Tuning a nanobody against a bacterial lipoprotein

The starting design was a nanobody of 121 residues, and it had no settled way of sitting on its target, a periplasmic or secreted lipoprotein from bacteria. All the structures and binding outcomes here came from computation, and none was measured.

The target sequence was: MKPISGKELSRAVERRGWELLRVAGSHHIYGKQGSVVRLSIPIHGNTPLKTGLLRHLMKMAEVGEDEI

The nanobody began as: EVQLVESGGGVVQPGGSLRLSCAASGFTFRDYEMSWVRQAPGKGPEWVSSIEAYSGDTLYADSVKGRFTISRDNSKNTLYLQMNSLRPEDTALYYCARDEEHGGVTTMAVSSQGTLVTVSS

In silico complex, binder last:
Amino acid sequence: MKPISGKELSRAVERRGWELLRVAGSHHIYGKQGSVVRLSIPIHGNTPLKTGLLRHLMKMAEVGEDEI
Amino acid sequence: EVQLVESGGGVVQPGGSLRLSCAASGFTFRDYEMSWVRQAPGKGPEWVSSIEAYSGDTLYADSVKGRFTISRDNSKNTLYLQMNSLRPEDTALYYCARDEEHGGVTTMAVSSQGTLVTVSS
Repeated sequence: MKPISGKELSRAVERRGWELLRVAGSHHIYGKQGSVVRLSIPIHGNTPLKTGLLRHLMKMAEVGEDEI
Repeated sequence: EVQLVESGGGVVQPGGSLRLSCAASGFTFRDYEMSWVRQAPGKGPEWVSSIEAYSGDTLYADSVKGRFTISRDNSKNTLYLQMNSLRPEDTALYYCARDEEHGGVTTMAVSSQGTLVTVSS
């Protein structure tokens, strides 16, 4: 799995229709119309997300590895 | 057993107001973020609003911002949704939900009943 930052993941989920709802500290909170799920993406400059967190967020956002 | 019971729905004209209530039991209400979700006929569920447990910070879907207000009364284990300037597209079955977070993702445990809001002239 390619290591990516929270900023890179944010762009990918936005392309899939997720919208930024709120910024809570370092976390950007996303939602999507038609979904009850919310994503909390940590933003720390260009620091890559932990692999487990990245995989989980991608699964719930329905973002494939070819989109990052 | 977690129980959430909604009330306050009804029929109202466009531009009208309603206040929904959600009575919670079976868990420590004050410790949980709570949400309102709605489901319009023939559509999937849509998140509407959330309120955090301790900070009281609120979040709203863009479609309801400025018109709806979420609040809570921890002494009564009750969640509220004040809905103003209602539109026909707000017609839906409204559910309250206890938010559950796993690894940066929030999902919801919702009741099976909900309260119906119908906005029509």

I've numbered residues sequentially along each chain, without an antibody scheme. Every mutation was in the binder, and each step was compared with the baseline, meaning the best design up to that point.

Step 1 was E33W, and predicted affinity fell below the baseline. An acid in the first binding loop, CDR1, became a bulky aromatic. Neither version had a reliable placement on the target, so no contact could explain the loss.

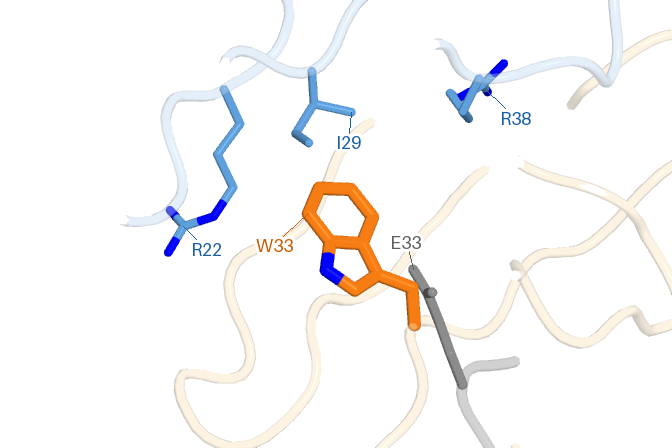
E33W near target Arg22, Ile29 and Arg38, with the old side chain gray, the new one orange and target residues blue. Only one of the repeated predictions is pictured each time, with dashes for its possible hydrogen bonds; the text follows the consensus of the predictions, so the two can differ.

Step 2, G103R+G104F, was detrimental as far as modelled binding went. Two glycines in the third loop, CDR3, acquired large side chains. That may have cost useful flexibility, but the placement was too uncertain to tell.

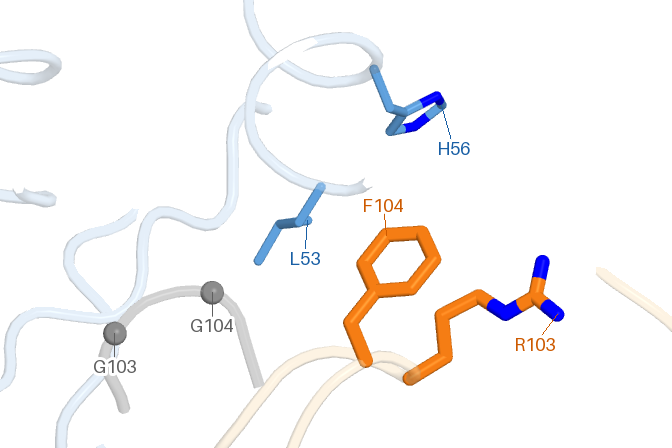
G103R+G104F with target Leu53 and His56, the old binder overlaid on the new pose.

Step 3 was S35K+L59F, which I'd call a predicted loser. It put a long, positive side chain just after CDR1 and an aromatic ring beside the second loop, CDR2, without producing a dependable interface.

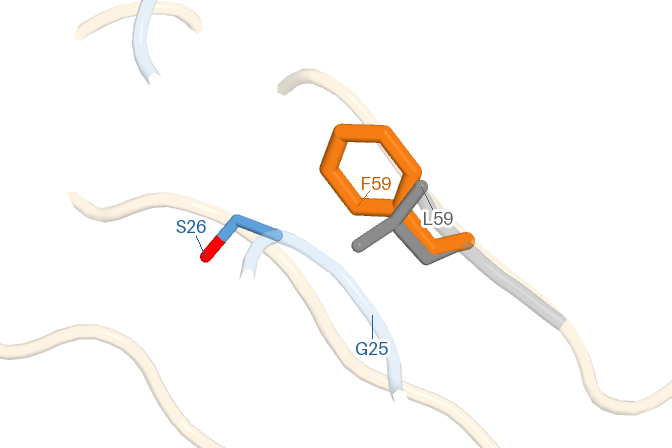
L59F with target Gly25 and Ser26, the old binder overlaid on the new pose.

In step 4, the H102P+M108P variant showed poorer computed binding. Proline restricts the backbone, but two of them in CDR3 did not settle the nanobody, and I couldn't assign the loss to either alone.

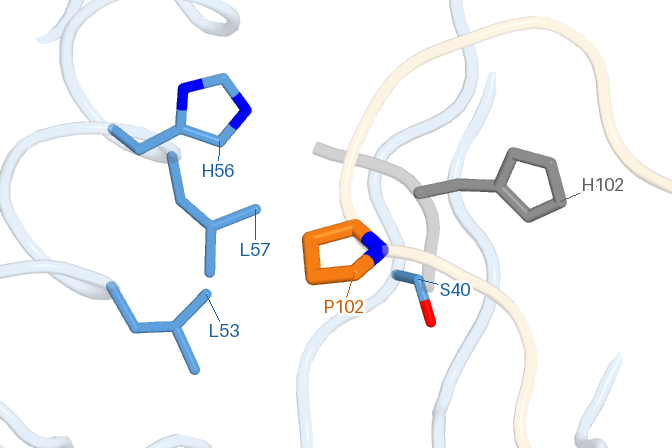
H102P with target Ser40, Leu53, His56 and Leu57, the old binder overlaid on the new pose.

When step 5 introduced S50L+G103R, the predicted verdict was impairment. A small hydroxyl at the edge of CDR2 gave way to a hydrophobic side chain, and CDR3 gained a positive charge. There were no trustworthy contacts to interpret.

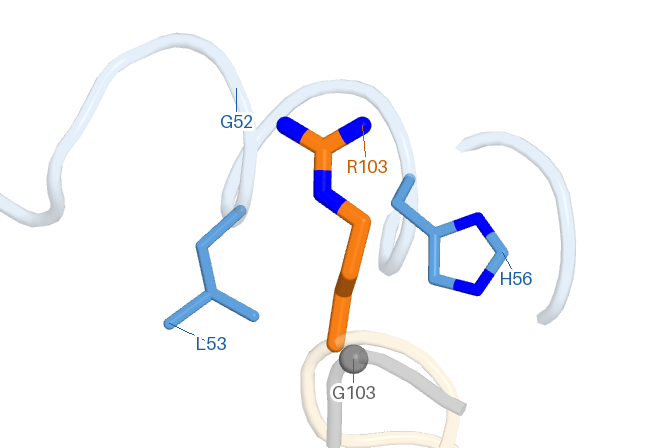
G103R with target Gly52, Leu53 and His56.

Step 6, S50R+L59S, made the nanobody a poorer predicted binder than the baseline. It added bulk and charge on one flank of CDR2 and removed hydrophobic surface from the other, leaving the docking unresolved.

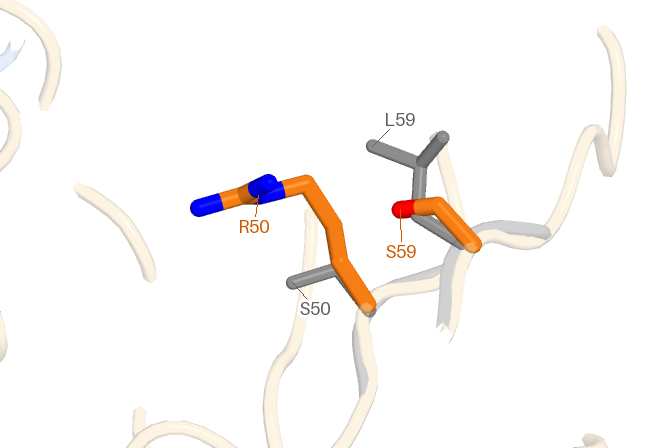
S50R+L59S, the old binder overlaid on the new pose, with no target residue near enough to draw.

With G104H+T106Q in step 7, expected affinity diminished. Both CDR3 positions received larger side chains capable of hydrogen bonding, yet no convincing arrangement with the target emerged.

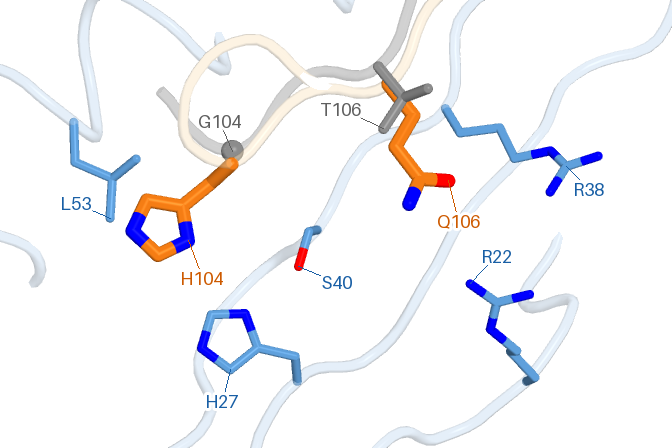
G104H+T106Q with target Arg22, His27, Arg38, Ser40 and Leu53.

Step 8, G103T+V105W, was detrimental to predicted binding. Branched threonine narrows the backbone's options, and tryptophan needs far more room than valine. Either might have hindered CDR3, though the uncertain structures couldn't show it.

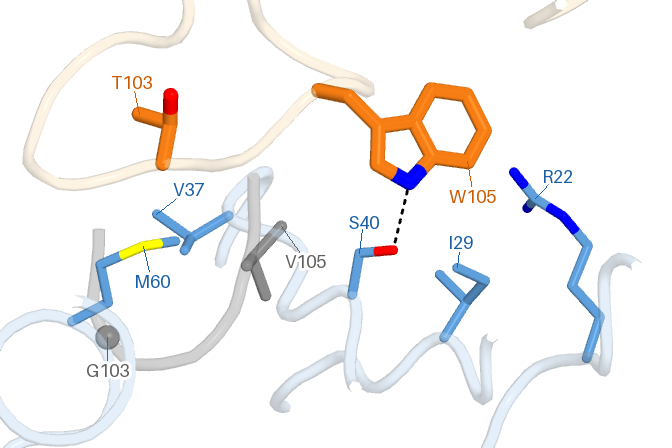
G103T+V105W with target Arg22, Ile29, Val37, Ser40 and Met60, the old binder overlaid on the new pose.

Step 9 brought S35T+G104D, and I'd call that a loser for modelled binding. It added a methyl group beside CDR1 and an acid within CDR3. Where the nanobody sat remained unclear.

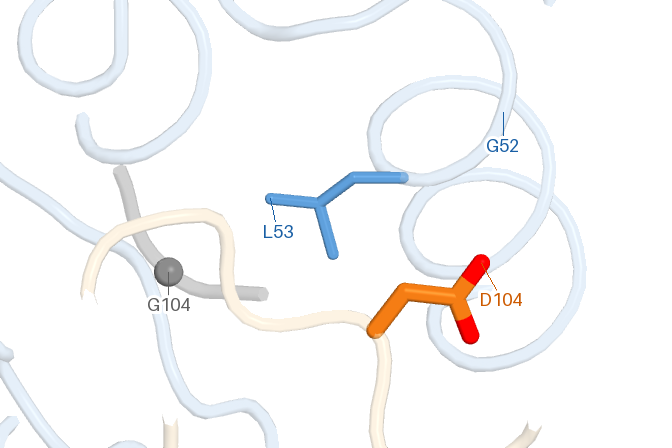
G104D with target Gly52 and Leu53, the old binder overlaid on the new pose.

The H102S+T106D variant of step 10 showed weaker predicted binding. CDR3 lost a ring and gained a negative charge, in a loop already rich in acids, but no firm contacts tied either change to the result.

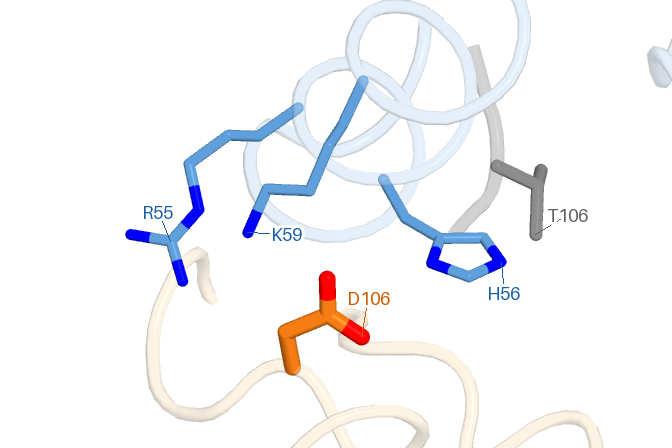
T106D with target Arg55, His56 and Lys59, the old binder overlaid on the new pose.

For G104M+T106E in step 11, the computed verdict was impaired binding. A flexible hydrophobic side chain and a long acid entered CDR3, again without a credible placement. The starting design remained the baseline.

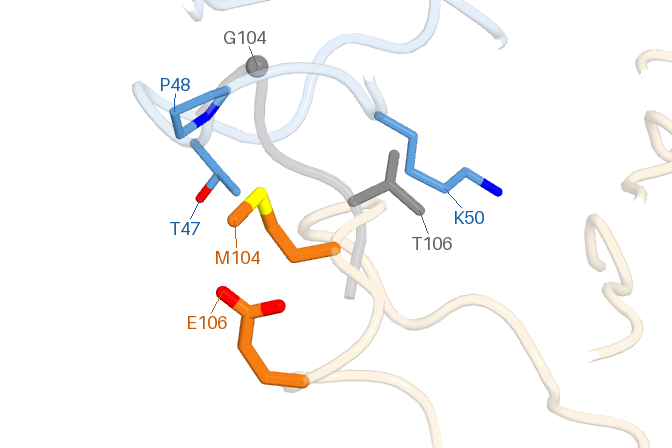
G104M+T106E with target Thr47, Pro48 and Lys50, the old binder overlaid on the new pose.

Step 12, E33Q+T58W, made the nanobody a better predicted binder than the baseline. Where there had been no reliable pose, there was now an interface to read. The binder's neutral Gln33 only grazed target Arg38, while its Trp58, at the end of CDR2, made a backbone hydrogen bond to target Arg22. The tryptophan may have helped seat that stretch of chain, but this step didn't separate the two mutations. Both went into the new baseline.

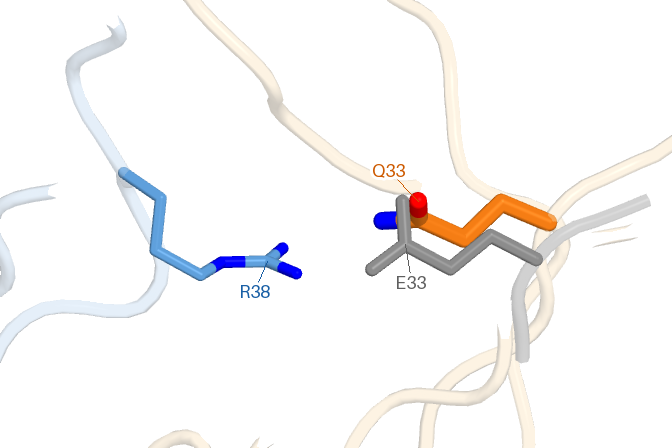
E33Q with target Arg38.

Step 13 was G104N+V105L, and predicted affinity dropped far below the baseline. Binder Gly104 had shared a backbone-to-backbone hydrogen bond with Ser40 on a target strand, while binder Val105 had nestled against target Leu39 and the helix residues His56 and Met60. After the mutations, the pose was no longer dependable. I'd infer that this part of CDR3 fitted too closely for one or both larger residues.

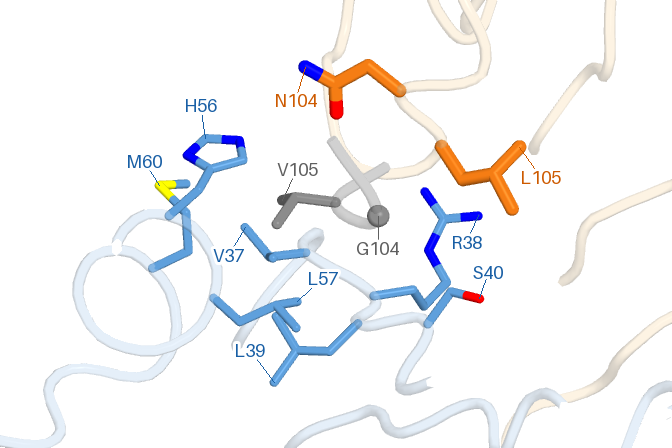
G104N+V105L overlaid on the earlier pose, with target residues including Leu39, Ser40, His56 and Met60.

Step 14, S50Y+D99Y, was severely detrimental to computed binding. In the baseline, binder Ser50 had hydrogen bonded to target Arg38, and binder Asp99, at the start of CDR3, had formed a salt bridge with that same arginine. With the tyrosines, the nanobody lost its defined placement. They removed a complementary charge and probably crowded the space around the arginine, though their separate costs were unknown.

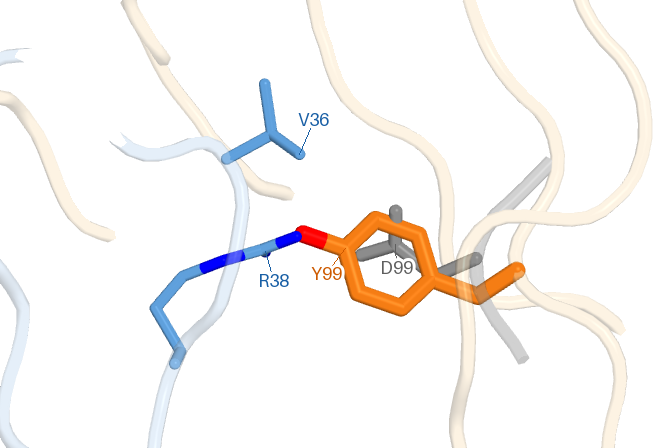
D99Y overlaid on the earlier pose, with target Val36 and Arg38.

Step 15 was Q33E+M108P, which I'd call a big winner for predicted binding. Restoring the binder's original Glu33 turned a glancing contact with target Arg38 into a salt bridge. Binder Pro108 rested against target Val36, as the methionine had, and may have stiffened CDR3. Elsewhere, binder Glu46 gained contact with target Gly34, binder Ser35 lost its hydrogen bond to target Arg38, and binder Val37 lost contact with target Val36.

The salt bridge offered a plausible explanation, but neither mutation was isolated. M108P had also been part of the losing pair in step 4, so its company evidently mattered. This variant became the baseline, with Trp58 retained.

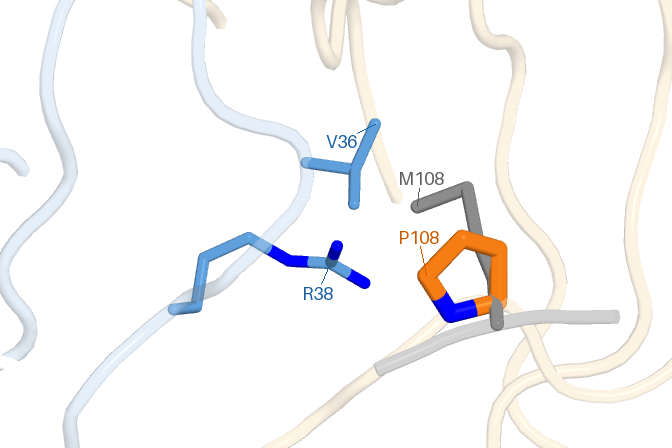
M108P with target Val36 and Arg38.

In step 16, the G104W variant showed much poorer modelled binding. Binder Gly104 had paired its backbone with target Ser40, and with tryptophan there, no pose could be trusted. This time the position was tested alone. Every earlier variant replacing this glycine had also lost ground, which suggested that the pairing needed glycine's small size or its backbone freedom.

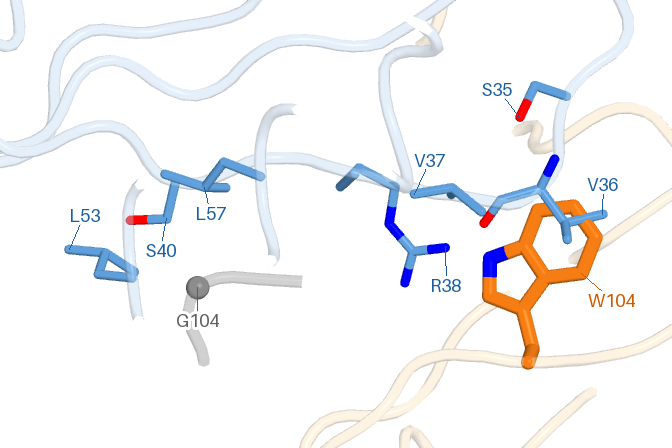
G104W overlaid on the earlier pose, with target residues including Arg38, Ser40, Leu53 and Leu57.

When step 17 introduced E101K, the predicted verdict was improvement. Neither the glutamate nor the lysine at this CDR3 position held a lasting contact with the target. Binder Ser35 regained its hydrogen bond to target Arg38, while binder Glu46 and Val105 lost their packing against target Gly34 and Leu39, respectively. Those shifts didn't clearly explain the gain. Reversing the charge might have eased repulsion within an acidic loop, but that was only an inference. The mutation was kept.

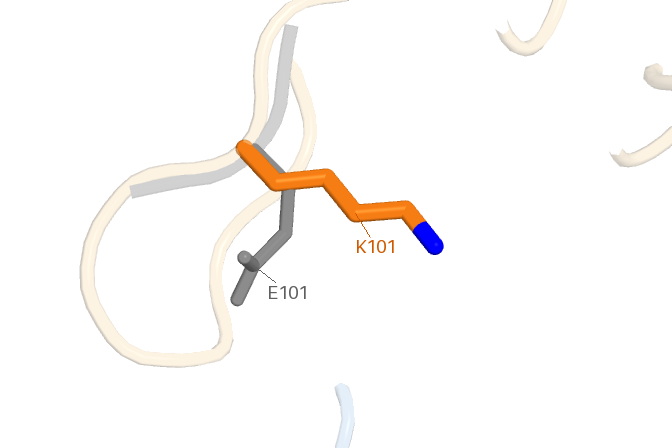
E101K, with no target residue near enough to draw.

That was the best design overall, differing from the start by T58W+E101K+M108P. It was predicted to bind far better than the starting nanobody, with moderate confidence in its modelled interface.

Its sequence was: EVQLVESGGGVVQPGGSLRLSCAASGFTFRDYEMSWVRQAPGKGPEWVSSIEAYSGDWLYADSVKGRFTISRDNSKNTLYLQMNSLRPEDTALYYCARDEKHGGVTTPAVSSQGTLVTVSS

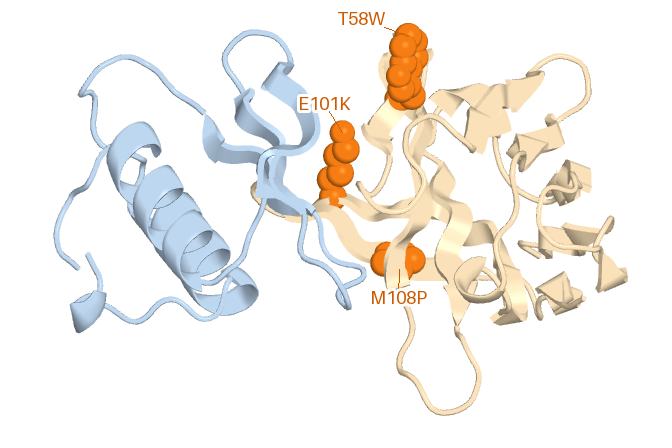
The whole final complex, with the target pale blue, the binder pale orange and side chains that differ from the start as orange spheres.

So what did this target want from a binder? Above all, the predictions favored an acidic, polar nest for target Arg38. The binder's Glu33 and Asp99 supplied salt bridges, its small Ser35 and Ser50 supplied hydrogen bonds, and its aromatic Trp47 lay against that arginine and target Leu21 and Val36.

They also favored a CDR3 running along the target strand, with binder Gly104 and Thr106 bonding backbone to backbone with target Ser40 and Arg38. The binder's compact, hydrophobic Val105 met target His56 and Met60, its His102 made a backbone hydrogen bond to target His56, and its Pro108 covered target Val36. Lysine was preferred to glutamate at binder position 101, despite having no steady partner.

Target Arg22 offered a second anchor, taking a salt bridge from binder Asp57, a backbone hydrogen bond from binder Trp58, and hydrophobic contact from binder Leu59, which also touched target Ile29. Binder Asp62 sat close to target Glu19, a possible repulsion that went untested.

The predictions argued against replacing binder Gly104 and, on the evidence of paired mutations, against enlarging its neighbors or putting bulky rings in place of the small polar and acidic side chains around target Arg38.